Designing a nanobody against a Pseudomonas DUF1090 protein

A surface crowded with charges poses a difficult problem for a binder. Every charged group that enters an interface gives up some of its water and needs a suitable partner in return, while the nonpolar patches between charges call for a close fit. The target here, a DUF1090 domain-containing protein from an unclassified Pseudomonas, presents such a surface: mostly helical, rich in glutamate and lysine, and interrupted by alanine, leucine and valine. All structures, and all gains, losses and ties reported here, are computed estimates rather than measurements.

The target sequence, which may be a single domain of the protein, is: MIRQLSLLALLVASTAFSFADSGVSGCAAKRQTLQEKIEIARQHHNPDQVAGLQQALAQVEAHCHDGALQAERQAEIDEARQEIEQREMDLRDALSKGDPDKIAKRQAKLAEARAELEQAEAELAR

The starting binder, a nanobody of 113 residues, is: QVQLVESGGGLVQPGRSLRLSCAASGYISPFRRMAWYRQAPGKQRELVASIDFFGDTDYADSVKGRFTISRDNGKNTVYLQMNSLKPEDTAVYYCNVRYRRYWGQGTQVTVSS

Computed backbone of the complex, before any changes:
């Protein structure tokens, strides 16, 4: 749980949209997020990351289109939902057998899968 | 169906570098995000770094400035350059497409003096 929250916080930090809800979405939002990541990398004196992110920004400017980006984000959501379904089946199986160590492990994996879906859904909204 | 094979792990001293490779056999949509994860003994698997087709990267705080993820779309290969390795980086490292449910064997990285 805590590790997932830390990972989600790192990824959600790229969703700093909570600072300013500009209504920007799709490829435009991706360009804006990349610009913000570049500035953060400069502030942390991380020149290799700056160069890599600048190249990514150029690739987005040249090749990103909203239809393909939305389709990919939807595919990620669909896969995350399949993961949850599988983890729920695994948990039901462990519960039927009553092995407390397996139950705890399956609960943790299910929580991880639910956090991944939440993140994938947040990515689509942008 | 895509197969992902991790390689490049090993035993190294602190402060040294390793480069991990993740070779994909099969089709991956050009917009799918690829990622490196790691799992240390007794810990949950955690996301280390991710990259999309455009080269847009994200990193866990614990590795920022030391690790670099990169992608060769022509070879369907993702790399993790790990510099300034610490004992805390010891783990089995896994490559996957984000949100995909199947995992490979991983590659062991051990950082010990």
């Amino acid at each position: 749980m805590i590790r997932q929250l830390s990972l989600l916080a790192l990824l959600v930090a790229s969703t700093a949209f909570s600072f300013a809800d500009s209504g920007v979405s799709g490829c435009a939002a991706k360009r804006q997020t990349l610009q913000e990541k570049i500035e953060i990398a400069r502030q942390h004196h991380n020149p290799d990351q700056v160069a890599g992110l600048q190249q990514a920004l150029a690739q987005v400017e040249a090749h990103c289109h909203d239809g393909a980006l939305q389709a990919e984000r939807q595919a990620e959501i669909d896969e995350a939902r399949q993961e949850i379904e599988q983890r729920e089946m695994d948990l039901r199986d462990a519960l039927s057998k009553g092995d407390p160590d397996k139950i705890a492990k399956r609960q943790a994996k299910l929580a991880e899968a639910r956090a991944e879906l939440e993140q994938a859904e947040a990515e689509l909204a942008r | 169906q895509v197969q992902l094979v991790e390689s490049g792990g090993g035993l190294v001293q602190p402060g040294r570098s390793l480069r991990l490779s993740c070779a994909a056999s099969g089709y991956i949509s050009p917009f799918r995000r690829m990622a490196w994860y790691r799992q240390a003994p007794g810990k949950q698997r955690e996301l280390v770094a991710s990259i999309d087709f455009f080269g847009d990267t994200d990193y866990a705080d614990s590795v920022k400035g030391r690790f670099t993820i990169s992608r060769d779309n022509g070879k369907n290969t993702v790399y993790l350059q790990m510099n300034s390795l610490k004992p805390e980086d010891t783990a089995v490292y896994y490559c996957n497409v984000r949100y995909r449910r199947y995992w490979g064997q991983g590659t062991q990285v051990t950082v010990s003096s």

Residues are numbered sequentially along each chain, not by an antibody scheme. In the starting model, the nanobody's CDR1 loop faces target Glu72 and its neighbors, CDR2 lies against target Lys30, Lys37 and residues 59 to 64, and CDR3 reaches target Glu116. Each step mutates the nanobody and compares the result with the parent, the best design up to that point.

Step 1. Arg98→Pro replaces a CDR3 residue that forms a salt bridge with target Glu116. Predicted binding is weaker, and the parent is kept. The variant has no reliable modelled pose, so its contacts cannot be read. Proline removes the charge, but it also restricts the backbone and lacks an amide hydrogen, which may disturb the shape of the loop.

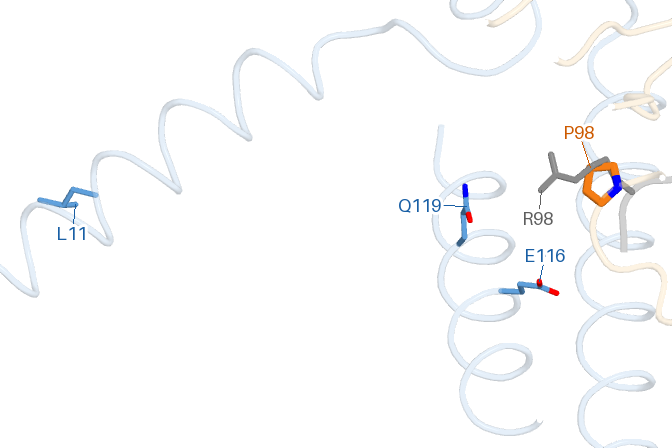
Arg98→Pro beside target Leu11, Glu116 and Gln119, with the old side chain in gray, the new one in orange and target residues in blue. In every panel, a dashed line is a polar contact in that particular model; a bond that most other predictions lack is treated as absent in the text.

Step 2. Phe31→Leu and Arg32→Lys in CDR1 are combined with Phe54→Leu in CDR2. In the parent, Phe31 rests on target Ala68 and Glu72, Arg32 pairs with target Glu72 and Glu79, and Phe54 covers target Lys30, Gln59, Val60, His63 and Cys64. The combination is rejected, with much weaker predicted binding and no dependable pose. These substitutions look conservative, yet they remove two flat rings and a guanidinium group at once. The loss cannot be assigned to any one of them.

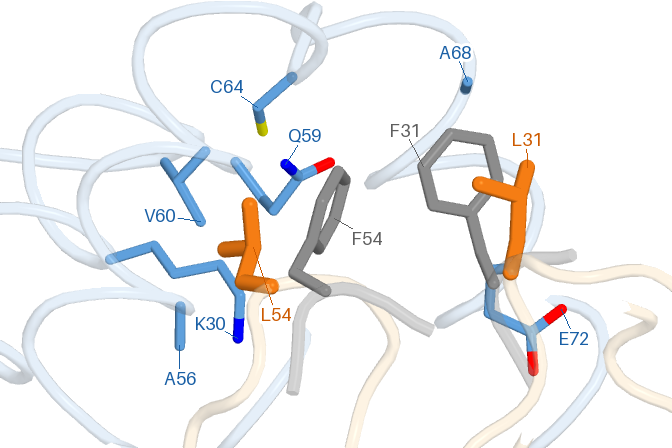
Phe31→Leu and Phe54→Leu, with the variant laid onto the parent's pose, near target Lys30, Val60, Cys64, Ala68 and Glu72.

Step 3. Thr57→Ser removes a methyl group from a CDR2 residue whose backbone hydrogen-bonds to target Lys37. Predicted binding is essentially unchanged, so Thr57 stays. Serine makes the same bond, although binder Ser29 loses one to target Glu72. A contact made through the backbone probably depends little on so small a change in the side chain.

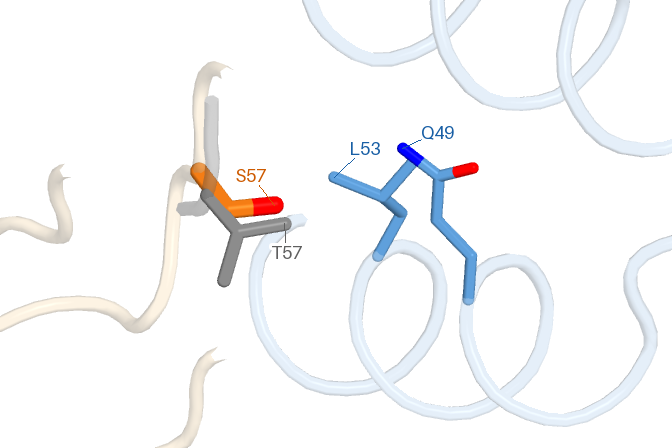
Thr57→Ser with target Gln49 and Leu53.

Step 4. Arg98→Lys offers a different cation in place of the one paired with target Glu116. The variant and parent are about level in predicted binding, and the parent stands. Lys98 finds no lasting partner, while binder Arg101 comes to rest against target Glu83. The salt bridge thus appears dispensable or easily offset, which suggests that proline's difficulty in step 1 lies in the backbone.

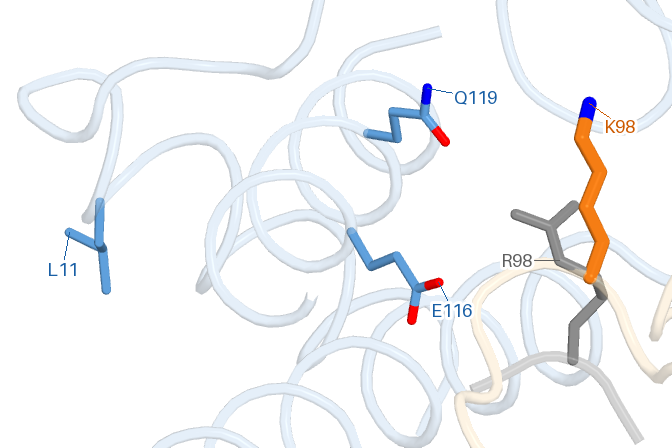
Arg98→Lys with target Leu11, Glu116 and Gln119.

Step 5. Asp52→Arg reverses the charge of a CDR2 residue that forms a salt bridge with target Lys30. Predicted binding becomes far weaker, and the mutation is dropped. No trustworthy pose emerges. The likely cause is that a short anion suited to the lysine has become a bulky cation that repels it.

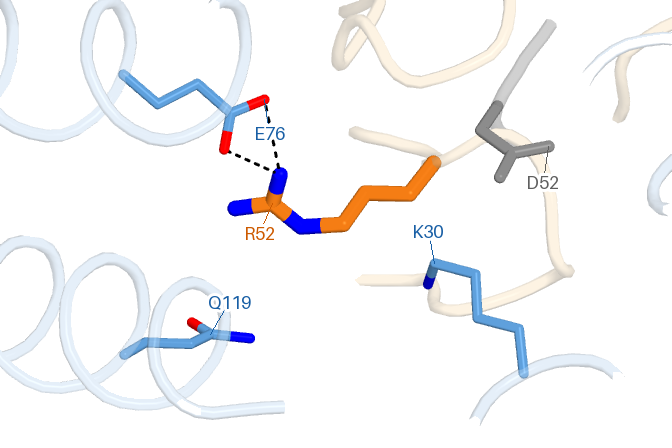
Asp52→Arg with target Lys30, Glu76 and Gln119.

Step 6. Gly55→Tyr adds a large side chain in CDR2, where glycine only grazes target Ala56. Predicted binding is stronger, and this variant becomes the parent. Tyr55 lies against Ala56, whose small side chain plausibly leaves room for a ring to bury nonpolar surface. The rest of the interface also adjusts. Binder Phe31 gains contact with target Cys64 and a backbone hydrogen bond to target Arg73, and binder Tyr99 bonds to the backbone of target Ala120. Binder Asp56 and Thr57 release target Lys37. The benefit may therefore extend beyond the new ring.

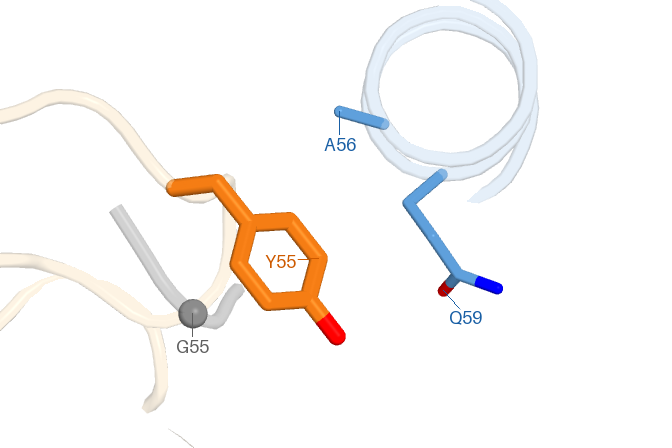
Gly55→Tyr with target Ala56 and Gln59.

Step 7. Phe31→Gln puts a polar side chain in place of the CDR1 ring that now touches target Cys64, Ala68, Leu69 and Glu72. The result is weaker predicted binding, and Phe31 remains. Gln31 keeps the backbone bond to target Arg73 and adds a hydrogen bond to the backbone of target His63, but loses Cys64 and Leu69. In this parent, the new bond apparently does not repay the lost packing.

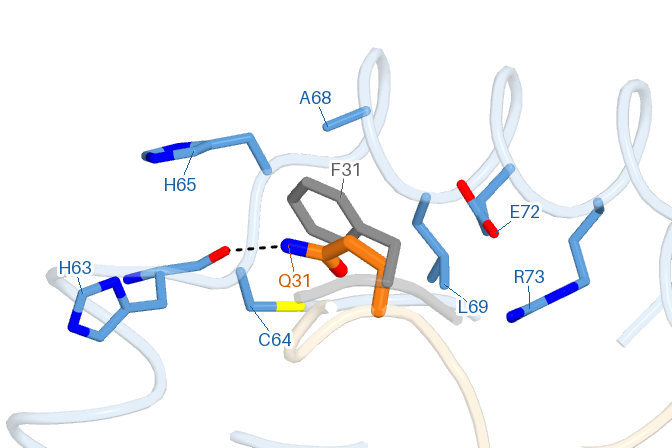
Phe31→Gln with target His63, Cys64, Ala68, Leu69, Glu72 and Arg73.

Step 8. Phe31→Gln, Asp56→Leu and Tyr99→His alter all three loops. Phe31 has the contacts just described, and Asp56 pairs with target Lys30 and Arg126. Tyr99 lies on target Glu76, Glu116 and Ala120 and bonds to the backbone of Ala120. Together the mutations give weaker predicted binding and are set aside. Gln31 touches only target Glu72, Leu56 meets target Leu34, and His99 retains the packing without the hydrogen bond. The added nonpolar contact may be too little to cover these losses, though the individual effects cannot be separated.

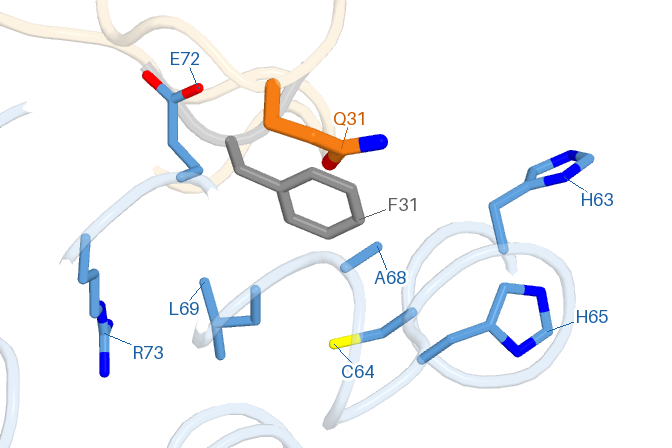
Phe31→Gln, one of this step's mutations, with target His63, Ala68, Leu69, Glu72 and Arg73.

Step 9. Tyr99→His is tested alone, shrinking the CDR3 ring that spans target Glu76, Glu116 and Ala120. Binding is predicted to be weaker, so the parent is unchanged. His99 touches the same residues and trades the bond to the Ala120 backbone for one to Glu116, while binder Arg98 gains a bond to target Gln119. These contacts do not readily explain the decline.

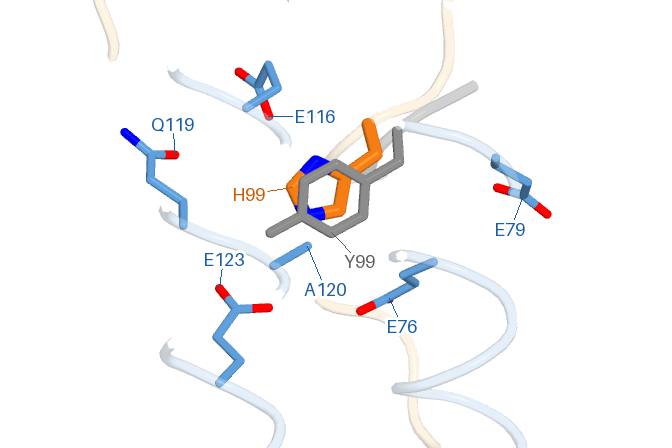
Tyr99→His with target Glu76, Glu116, Gln119, Ala120 and Glu123.

Step 10. Asp56→Leu, also alone, removes the CDR2 carboxylate paired with target Lys30 and Arg126. Predicted binding is much weaker, and Asp56 is retained. The variant cannot be placed on the target with confidence. This parent may rely on those salt bridges, but the variant in step 8 carries the same leucine and still has a defined pose, so the cost seems to depend on other residues.

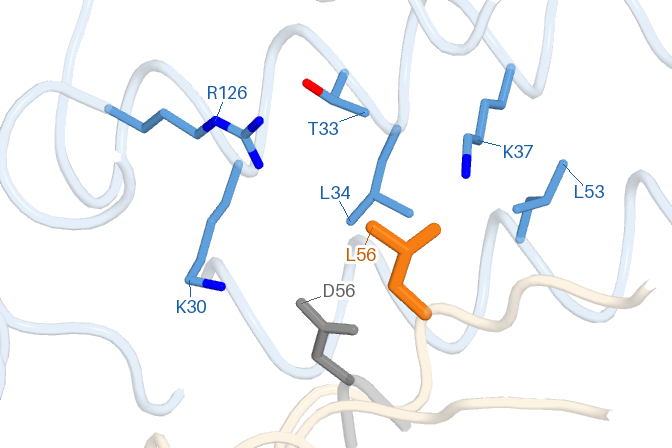
Asp56→Leu with target Lys30, Thr33, Leu34, Lys37 and Arg126.

Step 11. Arg32→Leu replaces the CDR1 cation that now forms salt bridges with target Glu72, Glu76 and Glu79. Far weaker predicted binding rules the variant out, and its pose is uncertain. Arginine spreads its charge over a broad group that can serve neighboring carboxylates. Leucine would presumably shield this acidic cluster from water while offering it no partner.

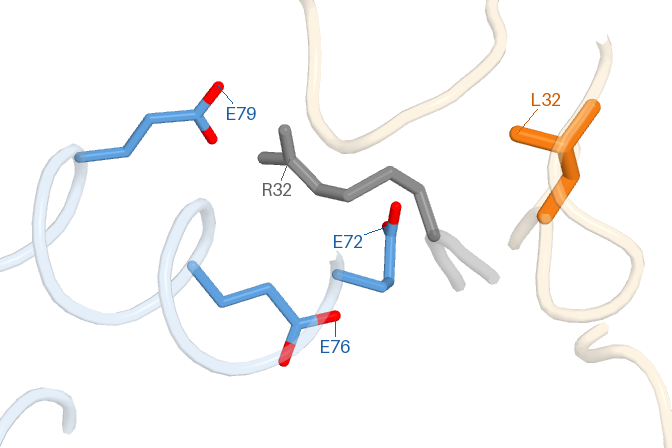
Arg32→Leu with target Glu72, Glu76 and Glu79.

Step 12. Phe31→Gln and Tyr99→His are joined by Arg100→Ser in CDR3. Phe31 sits on the target patch around Ala68 and Leu69, Tyr99 spans target Glu76, Glu116 and Ala120, and Arg100 has no stable contact. The trio yields stronger predicted binding, and all three mutations enter the parent. Gln31 bonds to the backbone of target His63, His99 bonds to target Glu116 and Glu123, and Ser100 just brushes target Glu79. Binder Tyr37, in the framework, gains a bond to Glu116, and binder Arg98 gains one to target Gln119. Since Gln31 and His99 are each unfavorable alone, the mutations appear to cooperate, perhaps by letting CDR3 settle into a better hydrogen-bond network. This step alone cannot apportion the credit.

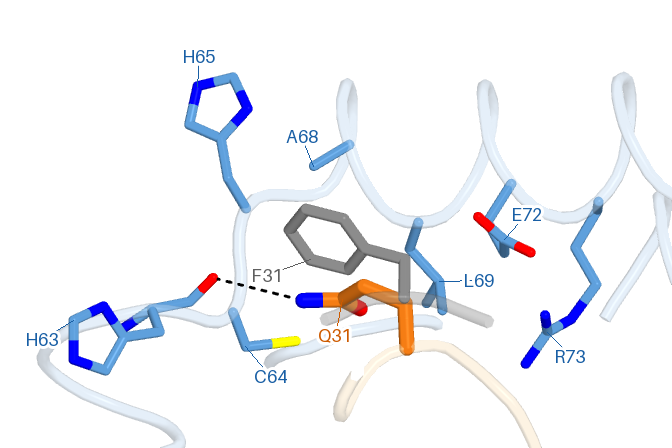
Phe31→Gln, one of this step's mutations, with target His63, Cys64, Ala68, Glu72 and Arg73.

Step 13. Phe54→Leu exchanges the CDR2 ring lying on target Lys30, Gln59 and Val60 for a branched chain. The variant is much weaker in predicted binding and is discarded. Leu54 keeps these neighbors and adds target Cys64, and binder Phe53 reaches target Leu69. However, binder Gln31 loses its contacts with target Glu72 and Arg73, and binder Arg32 loses its salt bridge to target Glu76. The flat ring may seat the nanobody in a way that also aligns CDR1.

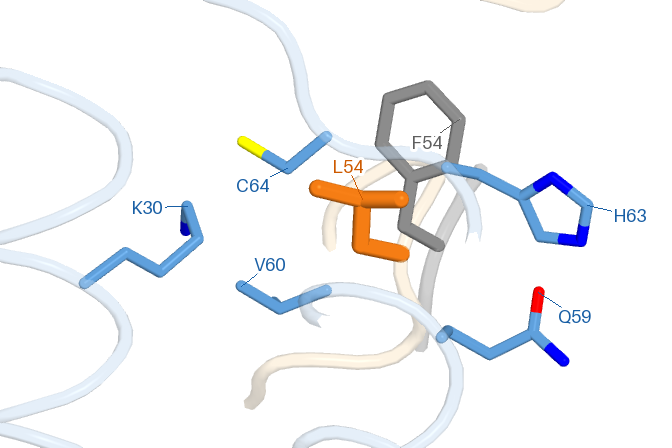
Phe54→Leu, with the parent laid onto the variant's pose, near target Lys30, Gln59, Val60, His63 and Cys64.

Step 14. Phe54→Tyr adds a hydroxyl to the same ring on target Lys30, Gln59 and Val60. Predicted binding is weaker, so Phe54 stays. Tyr54 also touches target Cys64, but binder Gln31 loses its bond to target His63, and binder Arg33 comes near the like charge of target Arg126. The milder penalty relative to leucine suggests that the ring shape matters, while the hydroxyl, which finds no bonding partner, may nudge the pose.

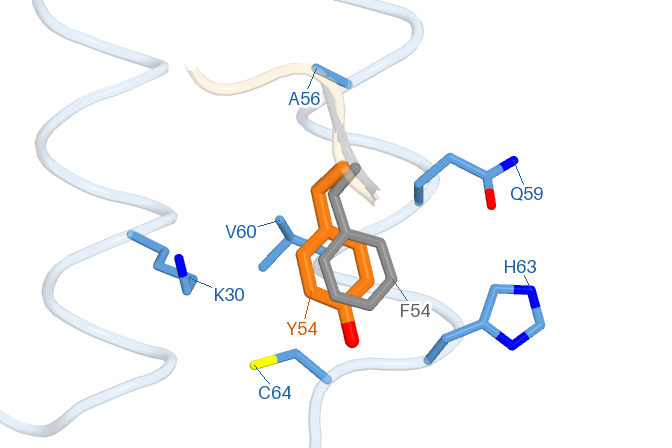
Phe54→Tyr, with the parent laid onto the variant's pose, near target Lys30, Ala56, Gln59, Val60, His63 and Cys64.

Step 15. Asp56→Leu is applied to the current parent, in which the aspartate pairs only with target Lys30. Predicted binding is much stronger, and the variant becomes the parent. Leu56 nestles against target Lys30, Thr33 and Leu34. Lysine's hydrocarbon stem suits a nonpolar neighbor, and binder Asp52 still pairs with its charged tip. Compared with step 10, there is probably less to lose, because Asp56 no longer engages target Arg126. This design also differs from the variant of step 8 only by Arg100→Ser, so Ser100 matters in this combination, although its own contacts do not show why.

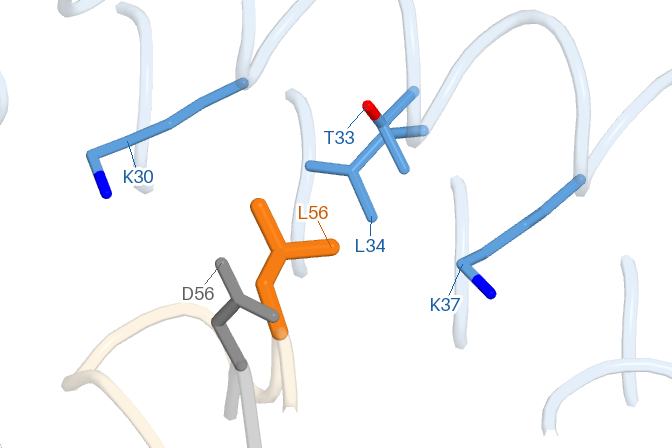
Asp56→Leu with target Lys30, Thr33, Leu34 and Lys37.

Step 16. Gln31→Glu, Phe53→Tyr and Arg98→Asn change one residue in each loop. Gln31 bonds to the backbone of target His63 and touches target Ala68, Leu69 and Glu72. Phe53 leans on His63, and Arg98 bonds to target Gln119 and pairs with target Glu123. Predicted binding turns far weaker, no convincing pose is found, and the parent is kept. Adding an anion and removing a cation beside glutamates is plausibly unfavorable, and Glu31 could not donate a hydrogen bond as glutamine does, but no single mutation is isolated.

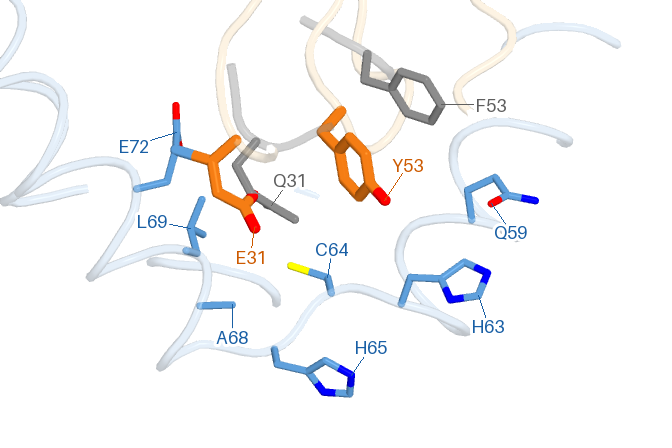
Gln31→Glu and Phe53→Tyr with target Gln59, His63, Cys64, Ala68, Leu69 and Glu72.

The best design is that of step 15, which carries Phe31→Gln, Gly55→Tyr, Asp56→Leu, Tyr99→His and Arg100→Ser. Its interface is modelled with confidence, and its predicted binding is much stronger than that of the starting nanobody.

Its sequence is: QVQLVESGGGLVQPGRSLRLSCAASGYISPQRRMAWYRQAPGKQRELVASIDFFYLTDYADSVKGRFTISRDNGKNTVYLQMNSLKPEDTAVYYCNVRHSRYWGQGTQVTVSS

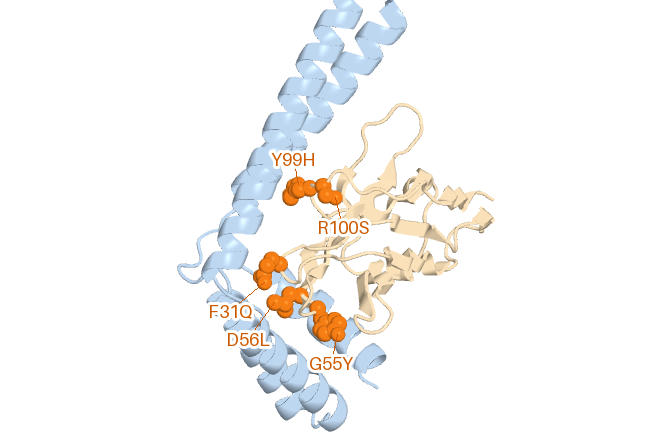
The complete final complex, with the target in pale blue, the binder in pale orange and side chains that differ from the start as orange spheres.

For this target, the predictions favor a largely nonpolar CDR2 flanked by well-matched charges. Binder position 54 prefers phenylalanine on the patch around target Val60, position 55 benefits from tyrosine over target Ala56, and position 52 favors an acid facing target Lys30. In CDR1, Arg32 supplies the cation for target Glu72 and Glu76. Binder His99, Arg98 and Tyr37 offer polar partners to target Glu116, Gln119 and Glu123. Gln31, His99 and Ser100 are favored as a set, and only with that set in place is Leu56, against target Thr33 and Leu34, an improvement.

The predictions argue against a cation at binder position 52, leucine at 32, leucine or tyrosine at 54, and proline at 98, whereas Ser57 and Lys98 are tolerated in the starting design. They also caution against judging a mutation in only one parent, since the same side chain can be costly in one setting and valuable in another.